Researcher: The target is a Pseudomonas protein containing a DUF5064 domain. Our binder, a nanobody, faces a patch of its beta strands.

Target: MFEPGHVHVSNPVAALGLPTYNVDLYYEVRPGSKAGPVVHFRMVGEIDGKAFEEAFEMSHDTAFNFAGAIGKVVARHGMPPNHSPVVRHHKEFDATFEDLRGKLRAAVGGPLSAHDPNADL

Starting nanobody: QVQLVESGGGLVQAGGSLRLSCAASERSFSPFRMGWFRQAPGKEREFVAAITDRGLIIDYADSVKGRFTISRDNNKNTISLQMNSLKPEDTAVYYCAASWTSSDGRSPEDYDHWGQGTQVTVSS

Modeller: All structures and outcomes here are computed, not measured, and real binding may differ. Numbering runs sequentially along each chain, without an antibody scheme. Mutations are in the binder, and the residues they contact are the target's.

Researcher: The first candidate changes phenylalanine 32 to tyrosine in CDR1, where it rests on Glu53, Glu54 and Ala55. Is it a stronger or weaker binder than the start?

Modeller: Weaker, by prediction, with no reliable pose. The added hydroxyl may be awkward to accommodate. The start remains our reference, the best design so far.

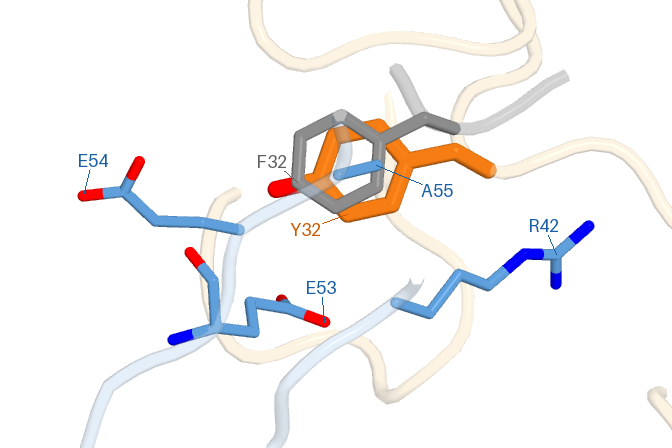
Phenylalanine 32 to tyrosine near Glu53 and Ala55, with the old side chain gray, the new orange and target residues blue. Here and below, any dashes link polar atoms that lie close in one sampled model; a bond that most other predictions lack is treated as absent in the text.

Researcher: Take phenylalanine 29 to valine, threonine 52 to arginine and serine 102 to leucine. Phe29 has no steady partner, Thr52 in CDR2 hydrogen-bonds to Glu53, and Ser102 in CDR3 to Glu54 and Ala55's backbone. Does binding drop?

Modeller: Yes, predicted binding drops sharply, and the pose is uncertain. Two hydroxyls disappear, but no single mutation can be blamed.

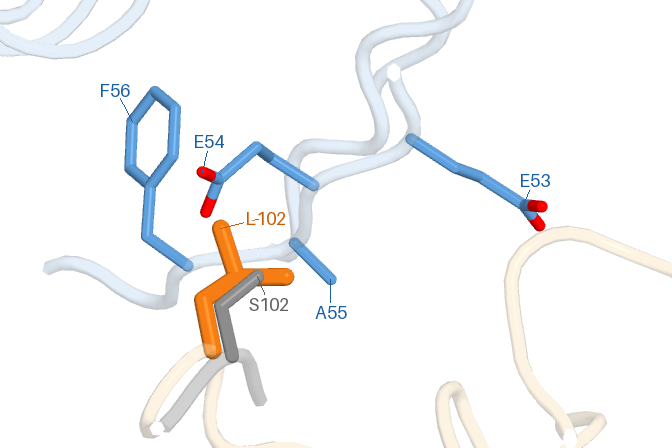
Serine 102 to leucine near Glu54 and Ala55, overlaid on the reference pose.

Researcher: Could serine 102 to leucine alone, at that Glu54 and Ala55 contact, boost binding?

Modeller: No, it likely reduces it greatly, leaving no dependable pose. Leucine lacks the hydroxyl and probably crowds the backbone pairing with Ala55.

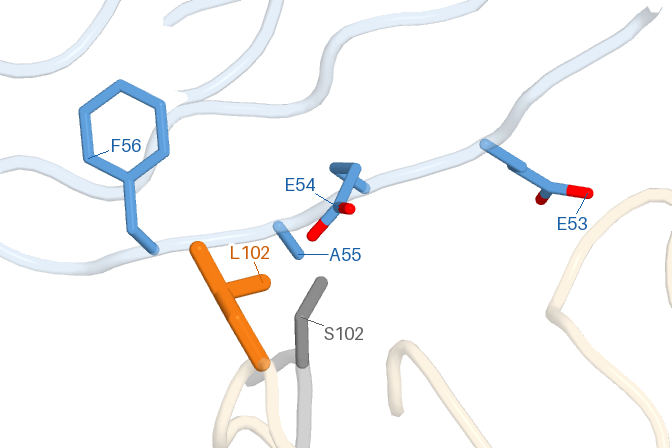
Serine 102 to leucine alone, overlaid on the reference pose beside Glu54 and Ala55.

Researcher: Now phenylalanine 32 to tyrosine, aspartate 53 to tryptophan and threonine 101 to isoleucine. Phe32 lies on Glu53 through Ala55, Asp53 forms a salt bridge with Arg42 close to Glu53, and Thr101 touches Phe56 and Glu57. Worse or better?

Modeller: Better, the model predicts, so this becomes the reference. Trp53 covers Tyr26, Arg42 and Val44, Ile101 adds Ala55, and Tyr32 reaches Arg42 and hydrogen-bonds to Glu53's backbone. Broader packing and relief of repulsion from Glu53 may outweigh the lost salt bridge, though the credit can't be divided.

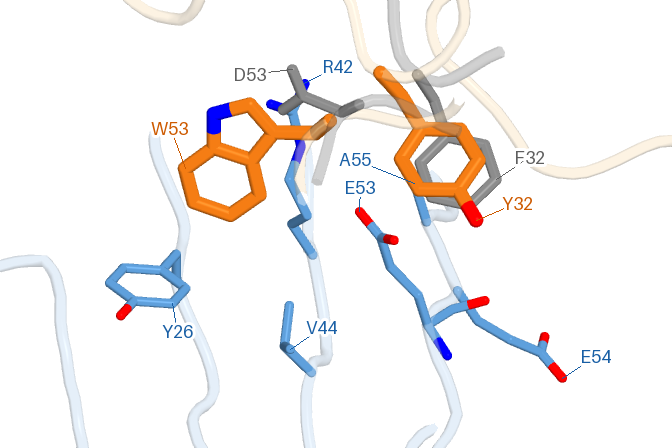
Phenylalanine 32 to tyrosine and aspartate 53 to tryptophan, with Tyr26, Arg42, Val44 and Glu53.

Researcher: Would tyrosine 32 to glutamine, leucine 56 to tyrosine and isoleucine 101 to leucine hurt? Tyr32 spans Arg42 and Glu53 through Ala55, Leu56 touches Ala51 and Glu53, and Ile101 covers Ala55 through Glu57.

Modeller: Yes, they're predicted to hurt. Tyr56 adds Val44 and Gly45, and Gln32 hydrogen-bonds to Arg42, but Gln32 leaves both glutamates and Leu101 leaves Ala55. The lost packing may count for more.

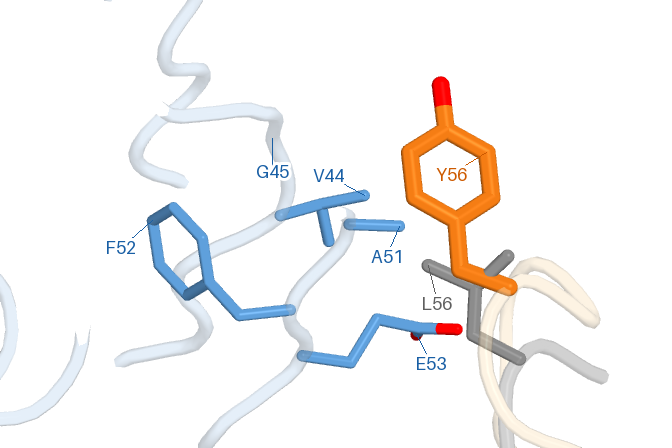
Leucine 56 to tyrosine near Val44, Gly45, Ala51 and Glu53.

Researcher: Before I order tyrosine 32 to phenylalanine, at the hydrogen bond to Glu53's backbone, does it harm binding?

Modeller: No, it's expected to help, and we carry it forward. Phe32 keeps the same packing partners without that bond. As the first candidate also suggests, the hydroxyl seems to cost more than it returns.

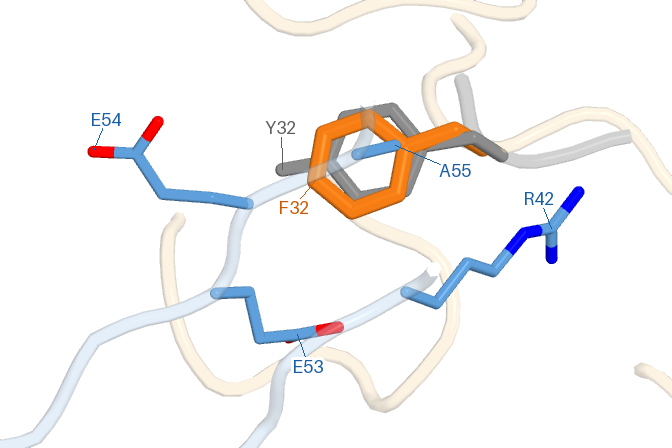
Tyrosine 32 to phenylalanine beside Arg42, Glu53, Glu54 and Ala55.

Researcher: Consider threonine 52 to serine, against Glu53, with isoleucine 101 to serine, on Ala55 through Glu57. Stronger or weaker?

Modeller: Much weaker, as modelled. Ser52 keeps the hydrogen bond but loses its packing, Ser101 makes no steady contact, and the binder's Ser102 loses its backbone pairing with Ala55. The smaller side chains probably leave the strand poorly supported.

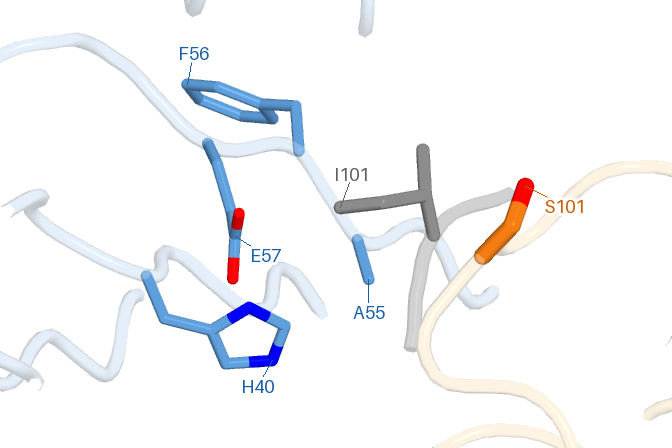
Isoleucine 101 to serine near Ala55, Phe56 and Glu57.

Researcher: Judge phenylalanine 32 to aspartate, leucine 56 to phenylalanine and serine 102 to phenylalanine. All three sit along the strand from Ala51 to Ala55. Does binding fall?

Modeller: Yes, steeply in the prediction, with no settled pose. Asp32 would put negative charge beside two glutamates and Phe102 would crowd the strand; either could contribute.

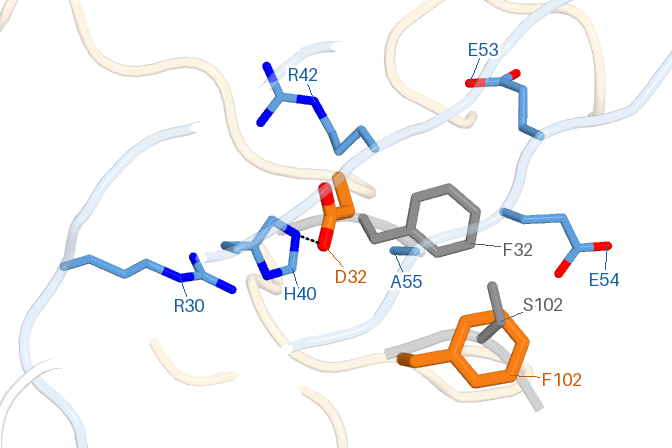
Phenylalanine 32 to aspartate and serine 102 to phenylalanine near Arg42, Glu54 and Ala55.

Researcher: Could serine 30 to arginine, threonine 52 to valine and tryptophan 100 to phenylalanine boost binding? Ser30's backbone bonds to Arg42, Thr52 holds Glu53, and Trp100 leans on the target's Arg30 and His40.

Modeller: No, they likely reduce it severely, and the placement is unreliable. Valine can't make threonine's hydrogen bond, and the new arginine might be repelled by the target's arginines.

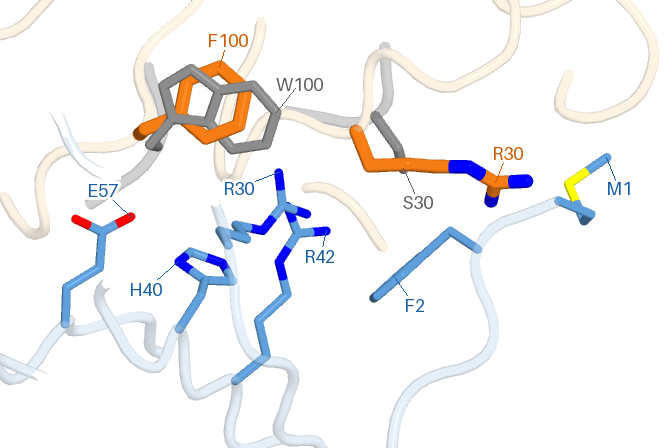
Tryptophan 100 to phenylalanine and serine 30 to arginine, overlaid on the reference pose near the target's Arg30, His40 and Arg42.

Researcher: Next come phenylalanine 32 to leucine, isoleucine 57 to threonine and isoleucine 101 to leucine. Phe32 spans Arg42 and Glu53 through Ala55, Ile57 grazes Ala51 through Glu53, and Ile101 covers Ala55 through Glu57. Worse or better?

Modeller: Far worse, by prediction, without a trustworthy pose. Hydrophobicity alone may not replace the shapes at 32 and 101, though Thr57 confounds that reading.

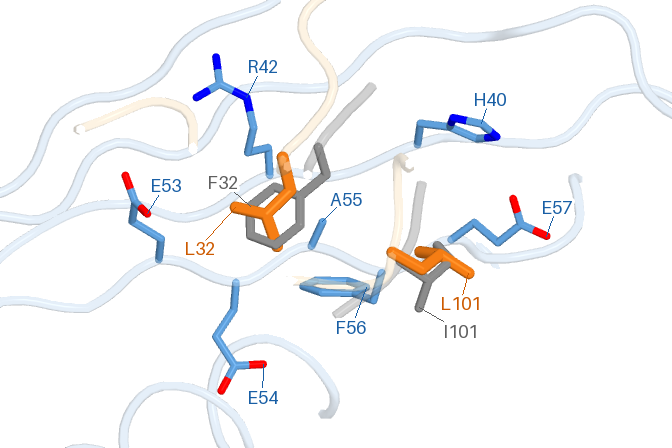
Phenylalanine 32 and isoleucine 101 to leucine, near Arg42 and Glu53 through Glu57.

Researcher: Would tryptophan 53 to leucine, tryptophan 100 to tyrosine and isoleucine 101 to threonine hurt? Trp53 covers Tyr26, Arg42 and Val44, Trp100 meets Arg30 and His40, and Ile101 lies on Ala55 through Glu57.

Modeller: Yes, they're predicted to hurt badly. Leu53 keeps only Arg42, Tyr100 only His40, and Thr101 loses Ala55. The combined shrinkage probably loosens the interface.

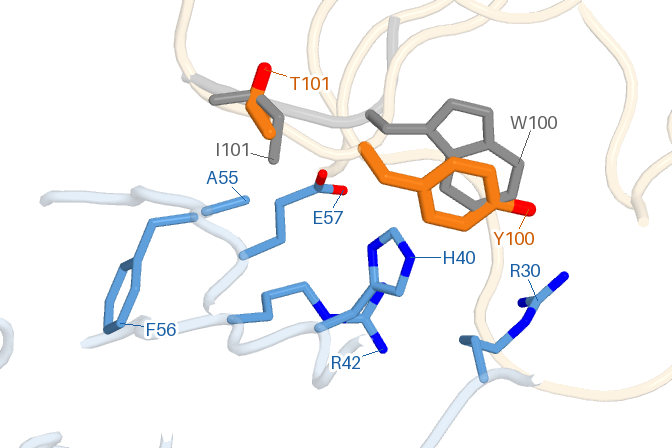
Tryptophan 100 to tyrosine and isoleucine 101 to threonine near His40, Phe56 and Glu57.

Researcher: Before ordering tryptophan 100 to glutamine, by Arg30 and His40, with serine 102 to valine, by Glu54 and Ala55, should I expect harm?

Modeller: Yes, predicted binding suffers greatly. Gln100 hydrogen-bonds to Arg30 and Arg42, but Val102 has no lasting contact and the binder's Ile101 leaves Phe56. The new bonds apparently can't make up for CDR3's weakened hold on the strand.

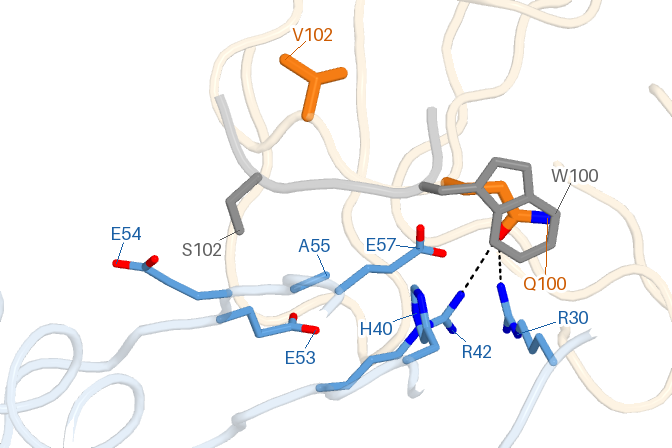
Tryptophan 100 to glutamine and serine 102 to valine near Arg30, Arg42 and Ala55.

Researcher: Leucine 56 to aspartate changes a residue that touches Ala51 and Glu53 and bonds to the latter through its backbone. Stronger or weaker?

Modeller: Far weaker in the model, which finds no convincing pose. A carboxylate probably sacrifices hydrophobic contact and repels Glu53.

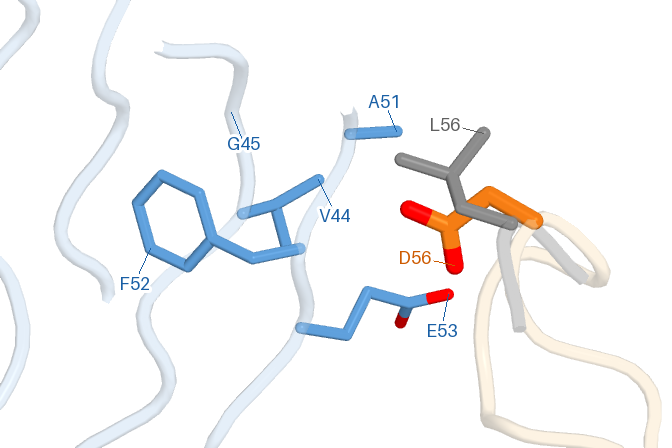
Leucine 56 to aspartate, overlaid on the reference pose near Ala51 and Glu53.

Researcher: Judge threonine 52 to glutamine, at Glu53, with serine 102 to phenylalanine, at Glu54 and Ala55. Does binding drop?

Modeller: Yes, the expected drop is large and the pose unresolved. Both sites may be too tight for longer side chains.

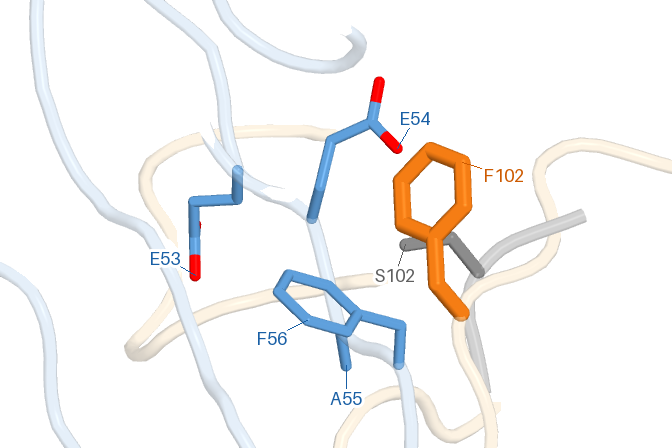
Serine 102 to phenylalanine, overlaid on the reference pose near Glu54 and Ala55.

Researcher: Could proline 31 to isoleucine, threonine 52 to valine and isoleucine 101 to leucine boost binding? Pro31 brushes Arg42, Thr52 bonds to Glu53, and Ile101 rests on Ala55 through Glu57.

Modeller: No, they likely cut it sharply, with no clear pose. Losing Thr52's hydroxyl is one plausible cause, and losing proline's restraint on CDR1 another.

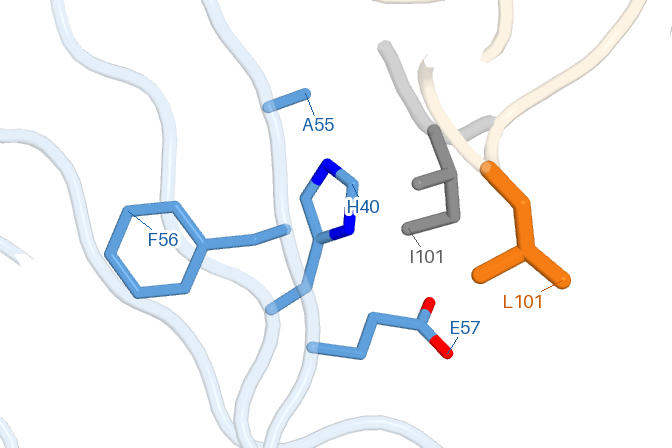
Isoleucine 101 to leucine, overlaid on the reference pose near Ala55, Phe56 and Glu57.

Researcher: Take serine 30 to aspartate, whose backbone bonds to Arg42, with tryptophan 100 to tyrosine, by the target's Arg30 and His40. Worse or better?

Modeller: Better, the prediction says, making this the reference. Asp30 keeps the backbone bond, and Tyr100 only skims His40, Arg42 and Ala55. The binder's Phe29 now meets the target's Arg30 and His40, and its Ile57 meets Glu53. Negative charge near the arginines may help, but no salt bridge appears, and the contacts don't fully explain the gain.

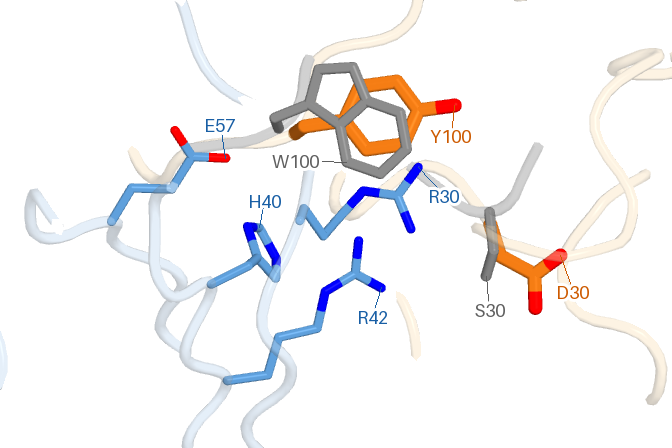
Tryptophan 100 to tyrosine and serine 30 to aspartate near the target's Arg30, His40 and Arg42.

Researcher: Would phenylalanine 32 to tyrosine with tryptophan 53 to phenylalanine hurt? Both touch Arg42, with Phe32 also on Glu53 through Ala55 and Trp53 on Tyr26 and Val44.

Modeller: Yes, they're predicted to hurt considerably, and the pose becomes doubtful. The hydroxyl disfavored earlier returns, and the smaller ring may cover less of Tyr26 and Val44.

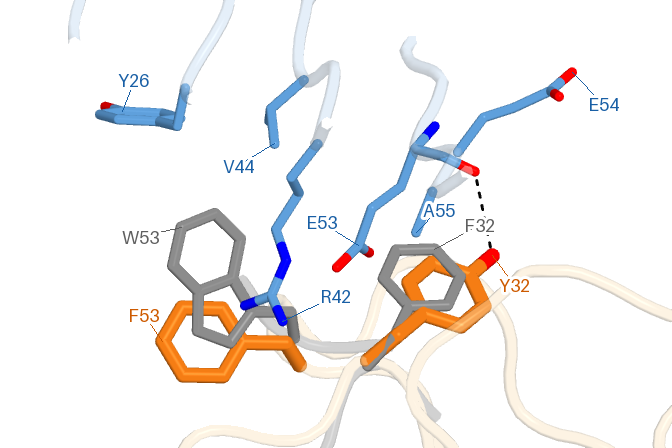
Phenylalanine 32 to tyrosine and tryptophan 53 to phenylalanine near Tyr26, Arg42 and Val44.

Researcher: Before I order tryptophan 53 to aspartate, over Tyr26, Arg42 and Val44, with isoleucine 101 to threonine, on Phe56 and Glu57, does the pair harm binding?

Modeller: Yes, modelled binding suffers heavily. Asp53 regains the Arg42 salt bridge but abandons Tyr26 and Val44, while Thr101 keeps both partners. This suggests that broad packing is worth more than the charge pair, although neither mutation is isolated.

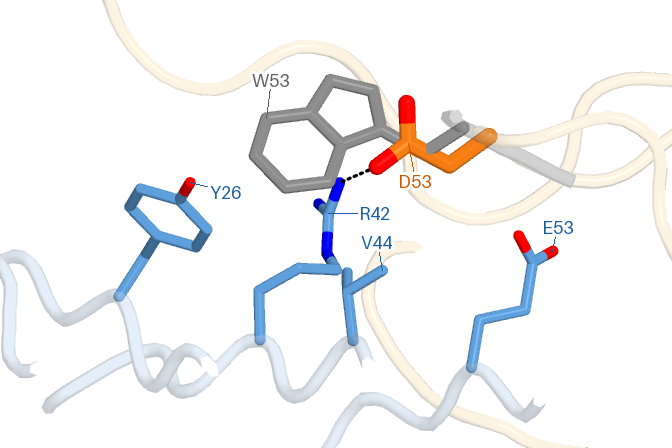
Tryptophan 53 to aspartate near Tyr26, Arg42, Val44 and Glu53.

Researcher: Which design comes out best overall?

Modeller: The one carrying serine 30 to aspartate, aspartate 53 to tryptophan, tryptophan 100 to tyrosine and threonine 101 to isoleucine. It is predicted to bind far better than the start, with a confidently modelled interface.

Final nanobody: QVQLVESGGGLVQAGGSLRLSCAASERSFDPFRMGWFRQAPGKEREFVAAITWRGLIIDYADSVKGRFTISRDNNKNTISLQMNSLKPEDTAVYYCAASYISSDGRSPEDYDHWGQGTQVTVSS

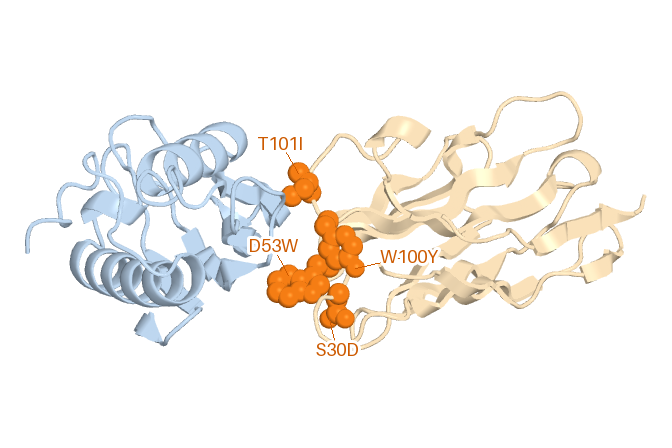
The final complex, with the target pale blue, the binder pale orange and side chains that differ from the start as orange spheres.

Researcher: What does this target want from a binder?

Modeller: The predictions favor a close fit along its strand from Ala51 to Glu57. On the binder, that means phenylalanine at 32, small hydroxyl-bearing residues at Thr52 and Ser102, hydrophobic Leu56 and Ile101, and backbone hydrogen bonds from CDR2 to Glu53 and from CDR3 to Ala55. They also favor tryptophan at 53, covering the target's Tyr26, Arg42 and Val44. Asp30 and Tyr100 are supported only as a pair.

They argue against bulky or nonpolar replacements at 52 and 102, acidic side chains beside the target's Glu53, a hydroxyl on ring 32, and smaller residues at 53 or 101. The evidence is firmest at 32, 56 and 102, where single mutations isolate the effect.